Client: The target is a bacterial TRCF domain-containing protein: VQRDKSECLINLRVDAYIPETYIADGPGRIEAYKRIAAIQTPEDAADVLDELIDRYGDPPPSVSDLVNVSLARVQA

The starting nanobody, numbered sequentially along its chain, is: QVQLQESGGGLVQPGGSLRLSCAASGSSFSTLFSGWYRQVPGKERELVATIFSSGNTIFADSARGRFTISRGNAKNTVYLQMNNLKPEDTAVYYCWSIIRRRRTEVTWGQGTQVTVSS

Predicted complex (target, then binder):
């Protein structure tokens, strides 16, 4: 039974988002999504994370997962 | 300054296993992402696996099902367990990490040779 793998993929997609508790400003969240989607290299990921931490503090797991997924899509 | 030191590489027969270690040392840092790339001479580096601070992992298709990536209890050491090794796995394996000190930076290790003899 492969139920856990399917749930894991669905949960990863659902859990990878920027919550309003992290970035309350709608336009700010949209800009952050765009920056994350544009990640091409580990160095890009580091730059994006650096700015987010400086502006909003330590990111929650859902934001960290967004960065990880974006980096992995380019590298795969 | 944070430094990464790889270990565990070497010569192994096809079908064998190796466990690579990547130890981070330095002061006043935290690790956000860690992972492994590999490079065959004359070719581009290729992603093998990543592990995030939350424990989530991603693998390249070539590694999925055969390799696992994990983090030590202190989170300063990352392991790559490589099982069922094949000659095409022969490469220099590089550890990398995204770390936080004053800024968020990428740090690379020096590489460790893995050779799978046919």
């Amino acid at each position: 039974v492969q139920r856990d793998k399917s749930e894991c993929l669905i949960n990863l997609r659902v859990d990878a988002y920027i919550p309003e508790t992290y970035i309350a400003d709608g336009p700010g969240r949209i800009e952050a999504y765009k920056r994350i989607a544009a990640i091409q290299t580990p160095e890009d990921a580091a730059d994006v994370l650096d700015e987010l931490i400086d502006r909003y503090g330590d990111p929650p797991p859902s934001v960290s997962d967004l960065v990880n997924v974006s980096l992995a899509r380019v590298q795969a | 300054q944070v430094q990464l030191q790889e270990s565990g590489g070497g010569l192994v027969q096809p079908g064998g296993s190796l466990r690579l270690s990547c130890a981070a040392s330095g002061s006043s840092f935290s690790t956000l992402f860690s992972g492994w790339y590999r490079q065959v001479p004359g070719k581009e580096r290729e992603l093998v696996a990543t592990i995030f601070s939350s424990g989530n992992t991603i693998f390249a298709d070539s590694a999925r099902g055969r390799f696992t990536i994990s983090r030590g209890n202190a989170k300063n050491t990352v392991y790559l367990q490589m099982n069922n090794l094949k000659p095409e796995d022969t490469a220099v394996y590089y550890c990398w990490s995204i770390i936080r000190r004053r800024r968020t930076e990428v740090t690379w290790g020096q590489g460790t040779q893995v050779t799978v003899s046919s």

Consultant: Every structure and change in binding I describe is a prediction, not a measurement.

Client: Can you tell me whether Asn56→Val in the nanobody damages the interface?

Consultant: No, predicted binding holds. This CDR2 asparagine only grazes target Asp65, and valine only grazes target Val14, so little is lost or gained. The starting design remains the incumbent.

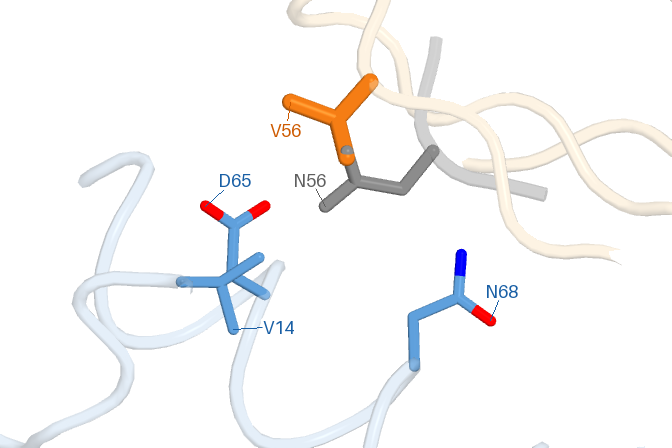
Asn56→Val near target Val14, Asp65 and Asn68, with the old side chain gray, the new one orange and target residues blue. In every panel, a dashed line is a polar contact in that particular model; only those that persist from model to model count as bonds in the text.

Client: How would Phe33→His change the interaction?

Consultant: It is predicted to strengthen it. In CDR1, phenylalanine rests against target Val67 and Asn68. Histidine gives up Val67 but hydrogen-bonds to Asn68, suggesting that a polar ring suits this spot. This mutant becomes the incumbent.

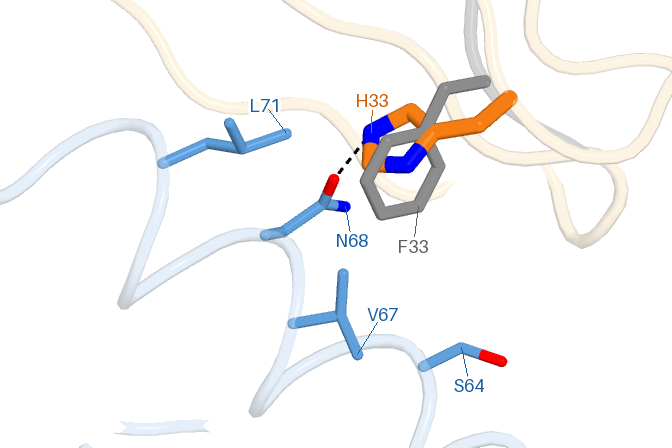
Phe33→His beside target Ser64, Val67, Asn68 and Leu71.

Client: Rate His33→Tyr, Phe52→His and Arg101→Ser together: helps, hurts, or neutral?

Consultant: Helps greatly, by prediction. Tyr33 trades the hydrogen bond to target Asn68 for one to the Ser64 backbone, and lies against Leu49, Ser64, Val67, Asn68 and Leu71. In CDR2, His52 loses phenylalanine's contact with target Asn68 but keeps Ser64 and adds a hydrogen bond to it. CDR3 position 101 has no lasting contact either way. The two rings probably supply the gain, though their shares cannot be separated. All three substitutions carry forward.

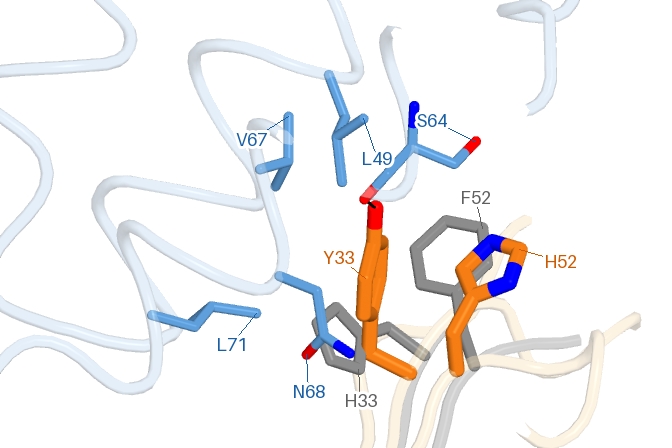
His33→Tyr and Phe52→His with target Leu49, Ser64, Val67, Asn68 and Leu71.

Client: Does Thr104→Val weaken or strengthen the association?

Consultant: Neither, as modelled. In CDR3, valine loses threonine's side-chain hydrogen bond to target Asp50, keeps the backbone one and adds contact with Leu49, which may compensate. The binder's Arg100 shifts its salt bridges from target Asp50 and Asp54 to Asp58. The incumbent stays.

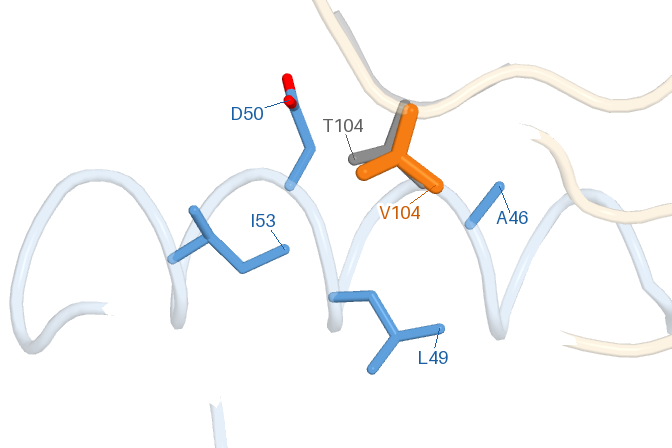
Thr104→Val with target Ala46, Leu49, Asp50 and Ile53.

Client: Estimate whether Ile58→Ser improves, impairs, or maintains binding.

Consultant: It is expected to impair it. This CDR2 isoleucine covers target Asn68, Val69 and Ala72, whereas serine reaches only Asn68. Uncovering that small hydrophobic patch is the likely cost, and Ile58 stays.

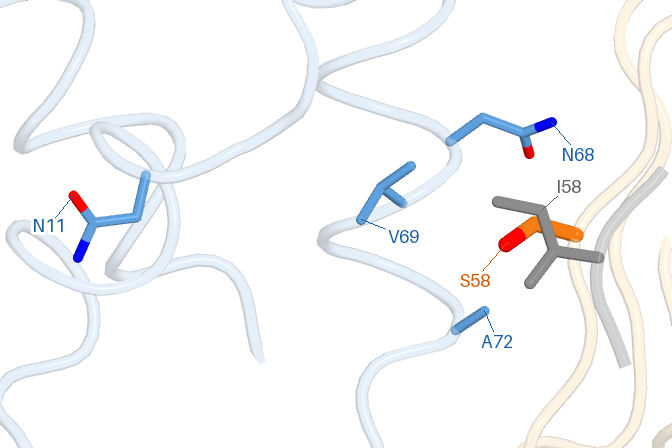
Ile58→Ser with target Asn68, Val69 and Ala72.

Client: Tyr33→Val, Thr50→Val and Ile58→Thr together would impair recognition. True?

Consultant: True, predicted recognition is severely impaired. Val33 hardly reaches the surface tyrosine covers. In CDR2, Val50 lacks the hydroxyl that bonds to target Asn68, and Thr58 loses target Val69. Any of these losses could contribute, and none of the substitutions is kept.

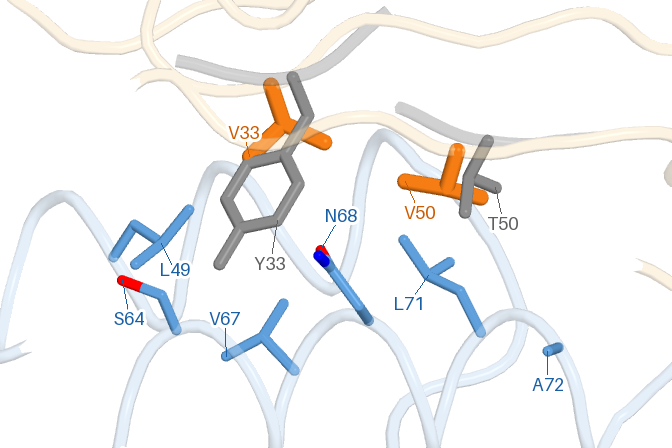
Tyr33→Val and Thr50→Val with target Leu49, Ser64, Asn68 and Leu71.

Client: Would Trp96→Arg damage the interface?

Consultant: Yes, computed binding suffers badly. The CDR3 tryptophan sits against target Pro42 and Leu71. Arginine instead hydrogen-bonds to Asn68, and the nanobody docks differently. A flexible, charged chain seems a poor replacement for a broad ring on this nonpolar surface. Trp96 stays.

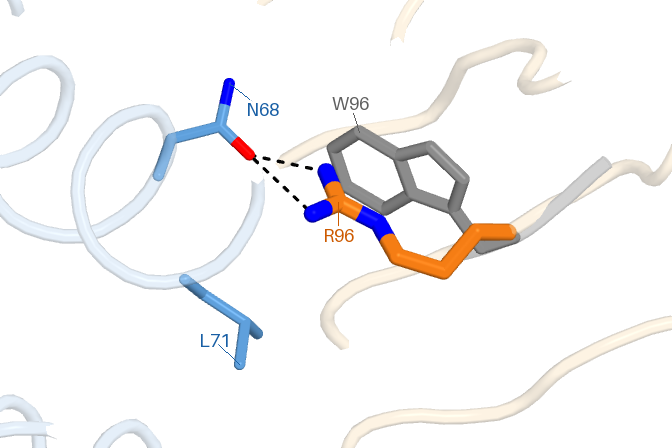
Trp96→Arg near target Asn68 and Leu71, with the old binder laid onto the new pose.

Client: How would Tyr33→Phe, Ile98→Leu and Arg103→Tyr change the interaction?

Consultant: They are predicted to weaken it sharply. Without the hydroxyl, Phe33 cannot bond to the target's Ser64 backbone. In CDR3, Leu98 gains target Ala45 but loses Pro42 and Leu71, while uncharged Tyr103 forfeits the salt bridge to target Asp50. Polar pairing and fit change together, so no single substitution takes the blame. The incumbent stands.

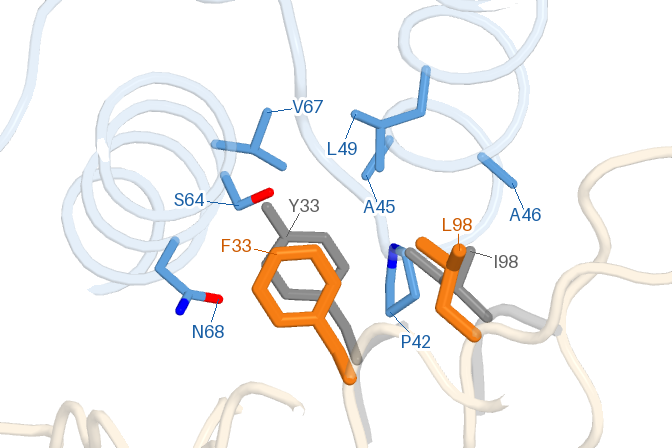
Tyr33→Phe and Ile98→Leu with target Pro42, Ala45, Leu49, Ser64 and Asn68.

Client: How do you rate Leu32→Lys, Tyr33→Trp and Thr57→Gln?

Consultant: They hurt predicted binding greatly. Trp33 covers the same target residues as tyrosine but bonds to Asn68 instead of the Ser64 backbone, and binder Trp96 loses target Leu71. Lys32 in CDR1 and Gln57 in CDR2 give up only faint contacts. The bulkier ring may disturb the fit, or a charge may be unwelcome near target Leu49 and Ile53. Nothing carries forward.

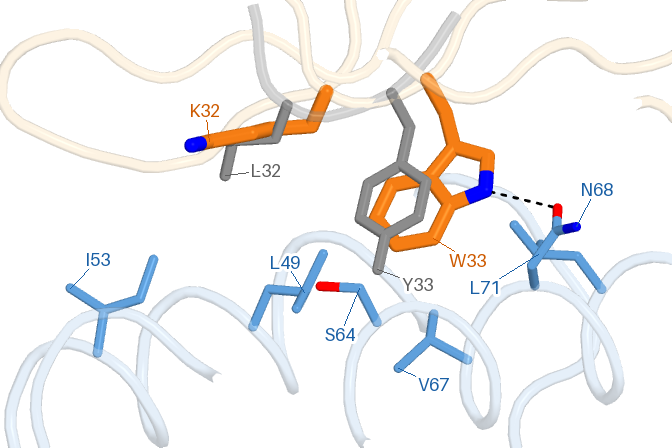
Tyr33→Trp and Leu32→Lys with target Leu49, Ile53, Ser64, Asn68 and Leu71.

Client: Does the mutant with Leu32→Met, Asn56→Lys and Arg100→Ile weaken or strengthen the association?

Consultant: It weakens the modelled association considerably. Met32 gains contact with target Leu49 and Pro59. Lys56 forms a salt bridge with target Asp65, replacing the hydrogen bonds that asparagine now makes to Asp65 and Asn68. In CDR3, Ile100 loses the bridges to target Asp50 and Asp54 and scarcely reaches Ile53. The losses apparently outweigh the gains, and the incumbent remains.

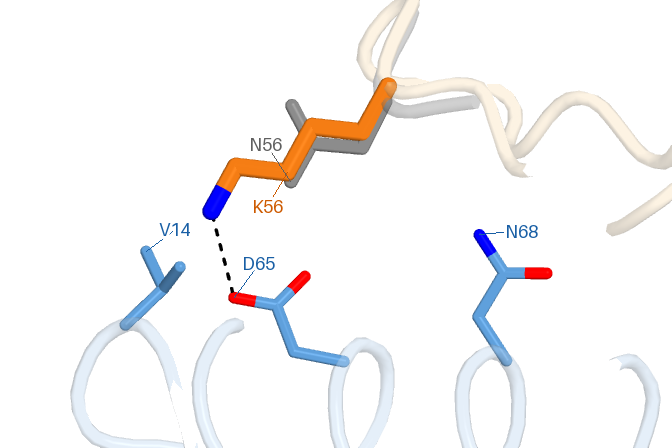
Asn56→Lys with target Val14, Asp65 and Asn68.

Client: Would you estimate that Thr104→Gln improves, impairs, or maintains binding?

Consultant: It is expected to impair it severely. Glutamine keeps threonine's contacts with target Ala46 and Asp50, hydrogen bonds included, and adds Ile53. Binder Arg100 switches salt-bridge partners, but it does so with the tolerated valine too, so the contacts don't explain the drop. Thr104 stays.

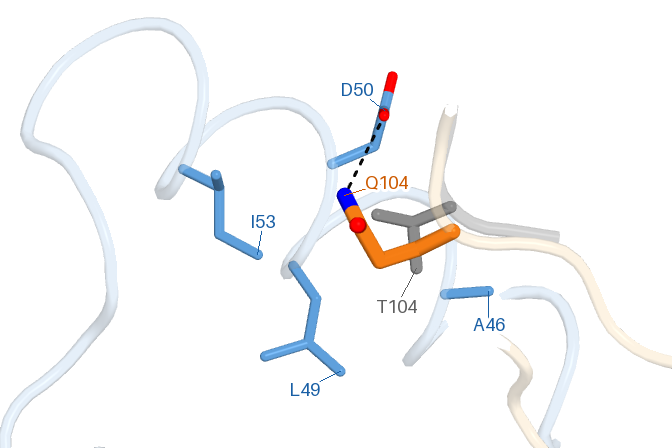
Thr104→Gln with target Ala46, Leu49, Asp50 and Ile53.

Client: Arg100→Ala would impair recognition. True?

Consultant: True, predicted recognition is impaired. Arginine pairs with target Asp50 and Asp54 and leans on Ile53, while alanine reaches none of them. Binder Thr104 also loses a hydrogen bond to Asp50. This acidic patch seems to favor a long, positive side chain, and Arg100 stays.

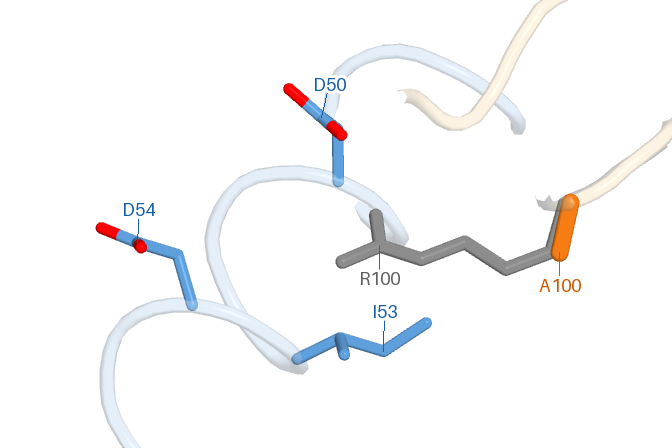
Arg100→Ala with target Asp50, Ile53 and Asp54.

Client: Can you tell me whether Thr50→Leu, His52→Tyr and Ile58→Phe damage the interface?

Consultant: Yes, predicted binding suffers heavily. Leu50 cannot hydrogen-bond to target Asn68, Tyr52 bonds to the target's Pro59 backbone instead of Ser64, and Phe58 misses target Val69. New hydrogen bonds appear elsewhere, but binder Tyr33 and Ile98 shed hydrophobic contacts. Three larger CDR2 side chains may together unsettle the fit. The incumbent is unchanged.

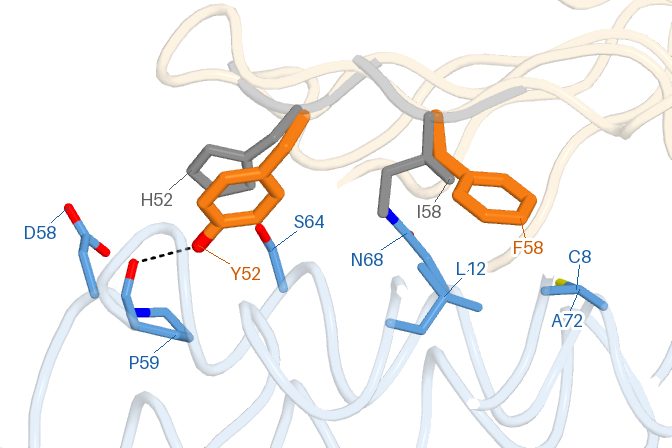
Ile58→Phe and His52→Tyr near target Pro59, Ser64, Asn68 and Ala72, with the old binder laid onto the new pose.

Client: How would Ile58→Tyr change the interaction?

Consultant: It is predicted to strengthen it. Tyrosine keeps isoleucine's contacts with target Asn68, Val69 and Ala72, and extends to Asp65 with a hydrogen bond. The ring probably preserves the hydrophobic cover while the hydroxyl finds a polar partner. This mutant is the new incumbent.

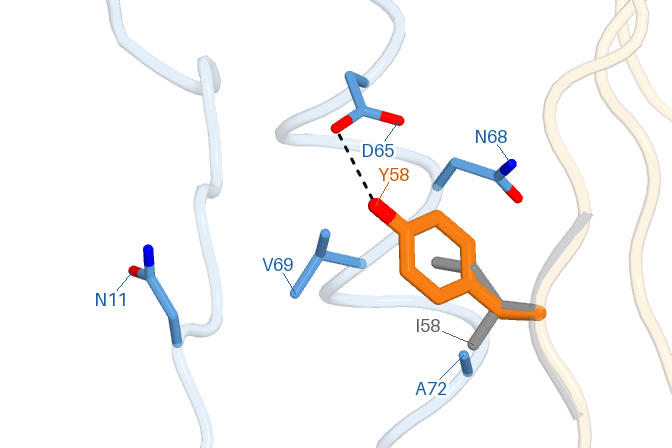
Ile58→Tyr with target Asp65, Asn68, Val69 and Ala72.

Client: Rate Leu32→Ser: helps, hurts, or neutral?

Consultant: Hurts a great deal, as computed. Leucine only brushes target Ile53, and serine makes no stable contact. Binder Ile98 trades target Pro42 for Ala45, and binder Arg100 trades target Asp50 for Asp58. The direct contacts don't explain so large a loss, though leucine may help position CDR3. Leu32 stays.

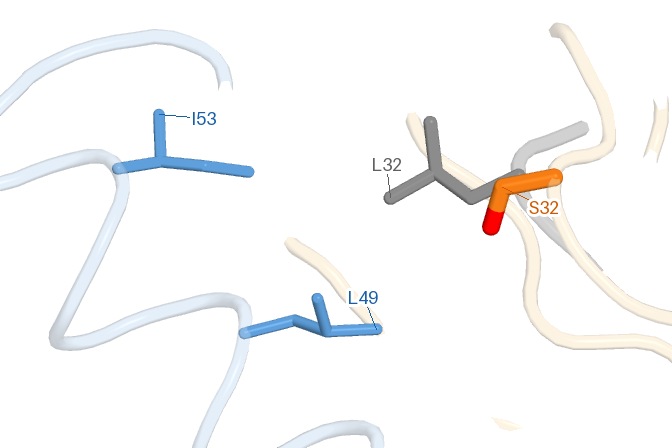
Leu32→Ser with target Leu49 and Ile53.

Client: Do Arg100→Lys, Thr104→Val and Glu105→Gly weaken or strengthen the association?

Consultant: They are expected to do neither. Lys100 stays against target Ile53 without arginine's salt bridges. Val104 again exchanges a hydrogen bond to target Asp50 for contact with Leu49, and neighboring position 105 only skims target Ala46 either way. Those particular bridges therefore look dispensable here. The incumbent is retained.

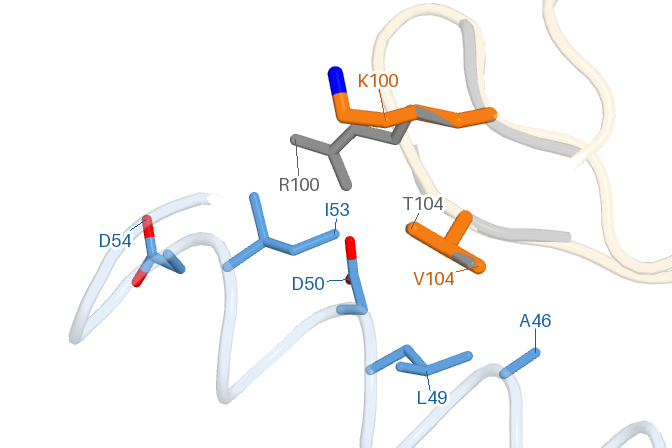
Thr104→Val and Arg100→Lys with target Ala46, Leu49, Asp50, Ile53 and Asp54.

Client: Estimate whether Leu32→Phe, His52→Ile and Tyr58→Asp improve, impair, or maintain binding.

Consultant: They are predicted to impair it greatly. Phe32 settles against target Ile53, but Ile52 abandons the bond to target Ser64 for contact with Asp65 and Asn68. The binder's new Asp58 touches only target Ala72, and its charge may be repelled by Asp65. The effects cannot be separated, and none of the substitutions is kept.

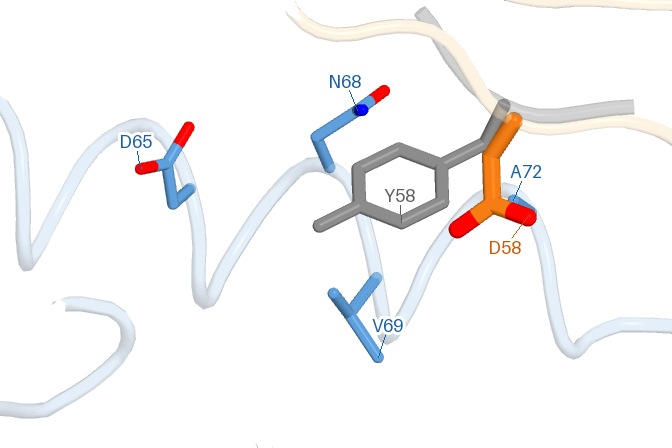
Tyr58→Asp with target Asp65, Asn68, Val69 and Ala72.

Client: Tyr33→Ala, Ile51→Val and Val106→Ile would impair recognition. True?

Consultant: True, predicted recognition falls steeply. This mutant cannot be placed reliably on the target, so its contacts are unknown. In the incumbent, CDR2 Ile51 hardly meets target Asn68, and CDR3 Val106 rests on target Pro42 and Glu43. Both substitutions are conservative, making the loss of Tyr33's ring and hydroxyl the likeliest, though unproven, cause. The incumbent stays.

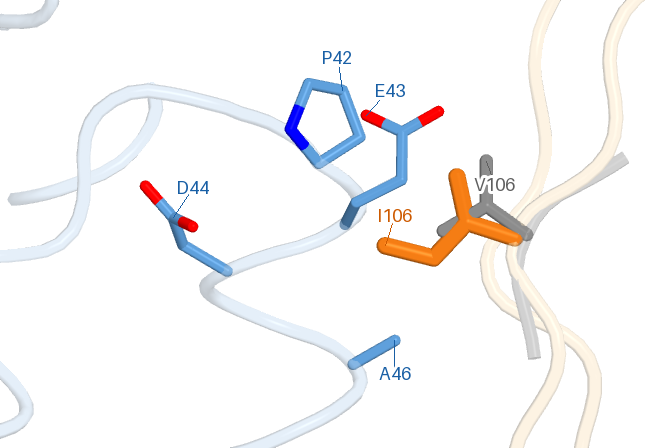
Val106→Ile near target Pro42, Glu43, Asp44 and Ala46, with the mutant laid onto the earlier design's pose.

Client: Which design is best overall?

Consultant: The one carrying Phe33→Tyr, Phe52→His, Ile58→Tyr and Arg101→Ser. It has a confidently modelled interface and is predicted to bind far better than the start: QVQLQESGGGLVQPGGSLRLSCAASGSSFSTLYSGWYRQVPGKERELVATIHSSGNTYFADSARGRFTISRGNAKNTVYLQMNNLKPEDTAVYYCWSIIRSRRTEVTWGQGTQVTVSS

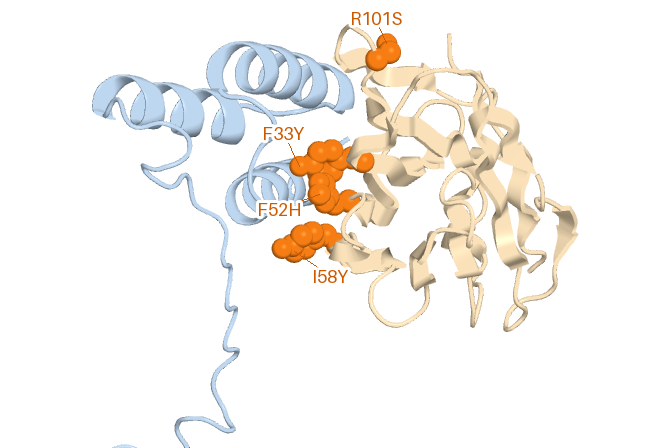
The final complex, with the target pale blue, the binder pale orange and side chains that differ from the start as orange spheres.

Client: What does this target want from a binder?

Consultant: Along the target helix from Ser64 to Ala72, the predictions favor rings that both pack and hydrogen-bond: binder Tyr33 and His52 to target Ser64, and binder Tyr58 to target Asp65. The binder's small, polar Thr50 adds a bond to target Asn68.

Around target Pro42, Ala46, Leu49 and Leu71, they favor hydrophobic cover from binder Trp96, Ile98 and Val106. Facing target Asp50 and Asp54, they favor long, positive side chains at binder positions 100 and 103, with compact threonine or valine at 104. Binder Leu32 is worth keeping despite its slight contact.

They disfavor serine at binder positions 32 or 58, arginine at 96, alanine at 100 and glutamine at 104. Every mutant that replaces Tyr33, Thr50 or His52 is also predicted to bind far worse, although each carries other substitutions too.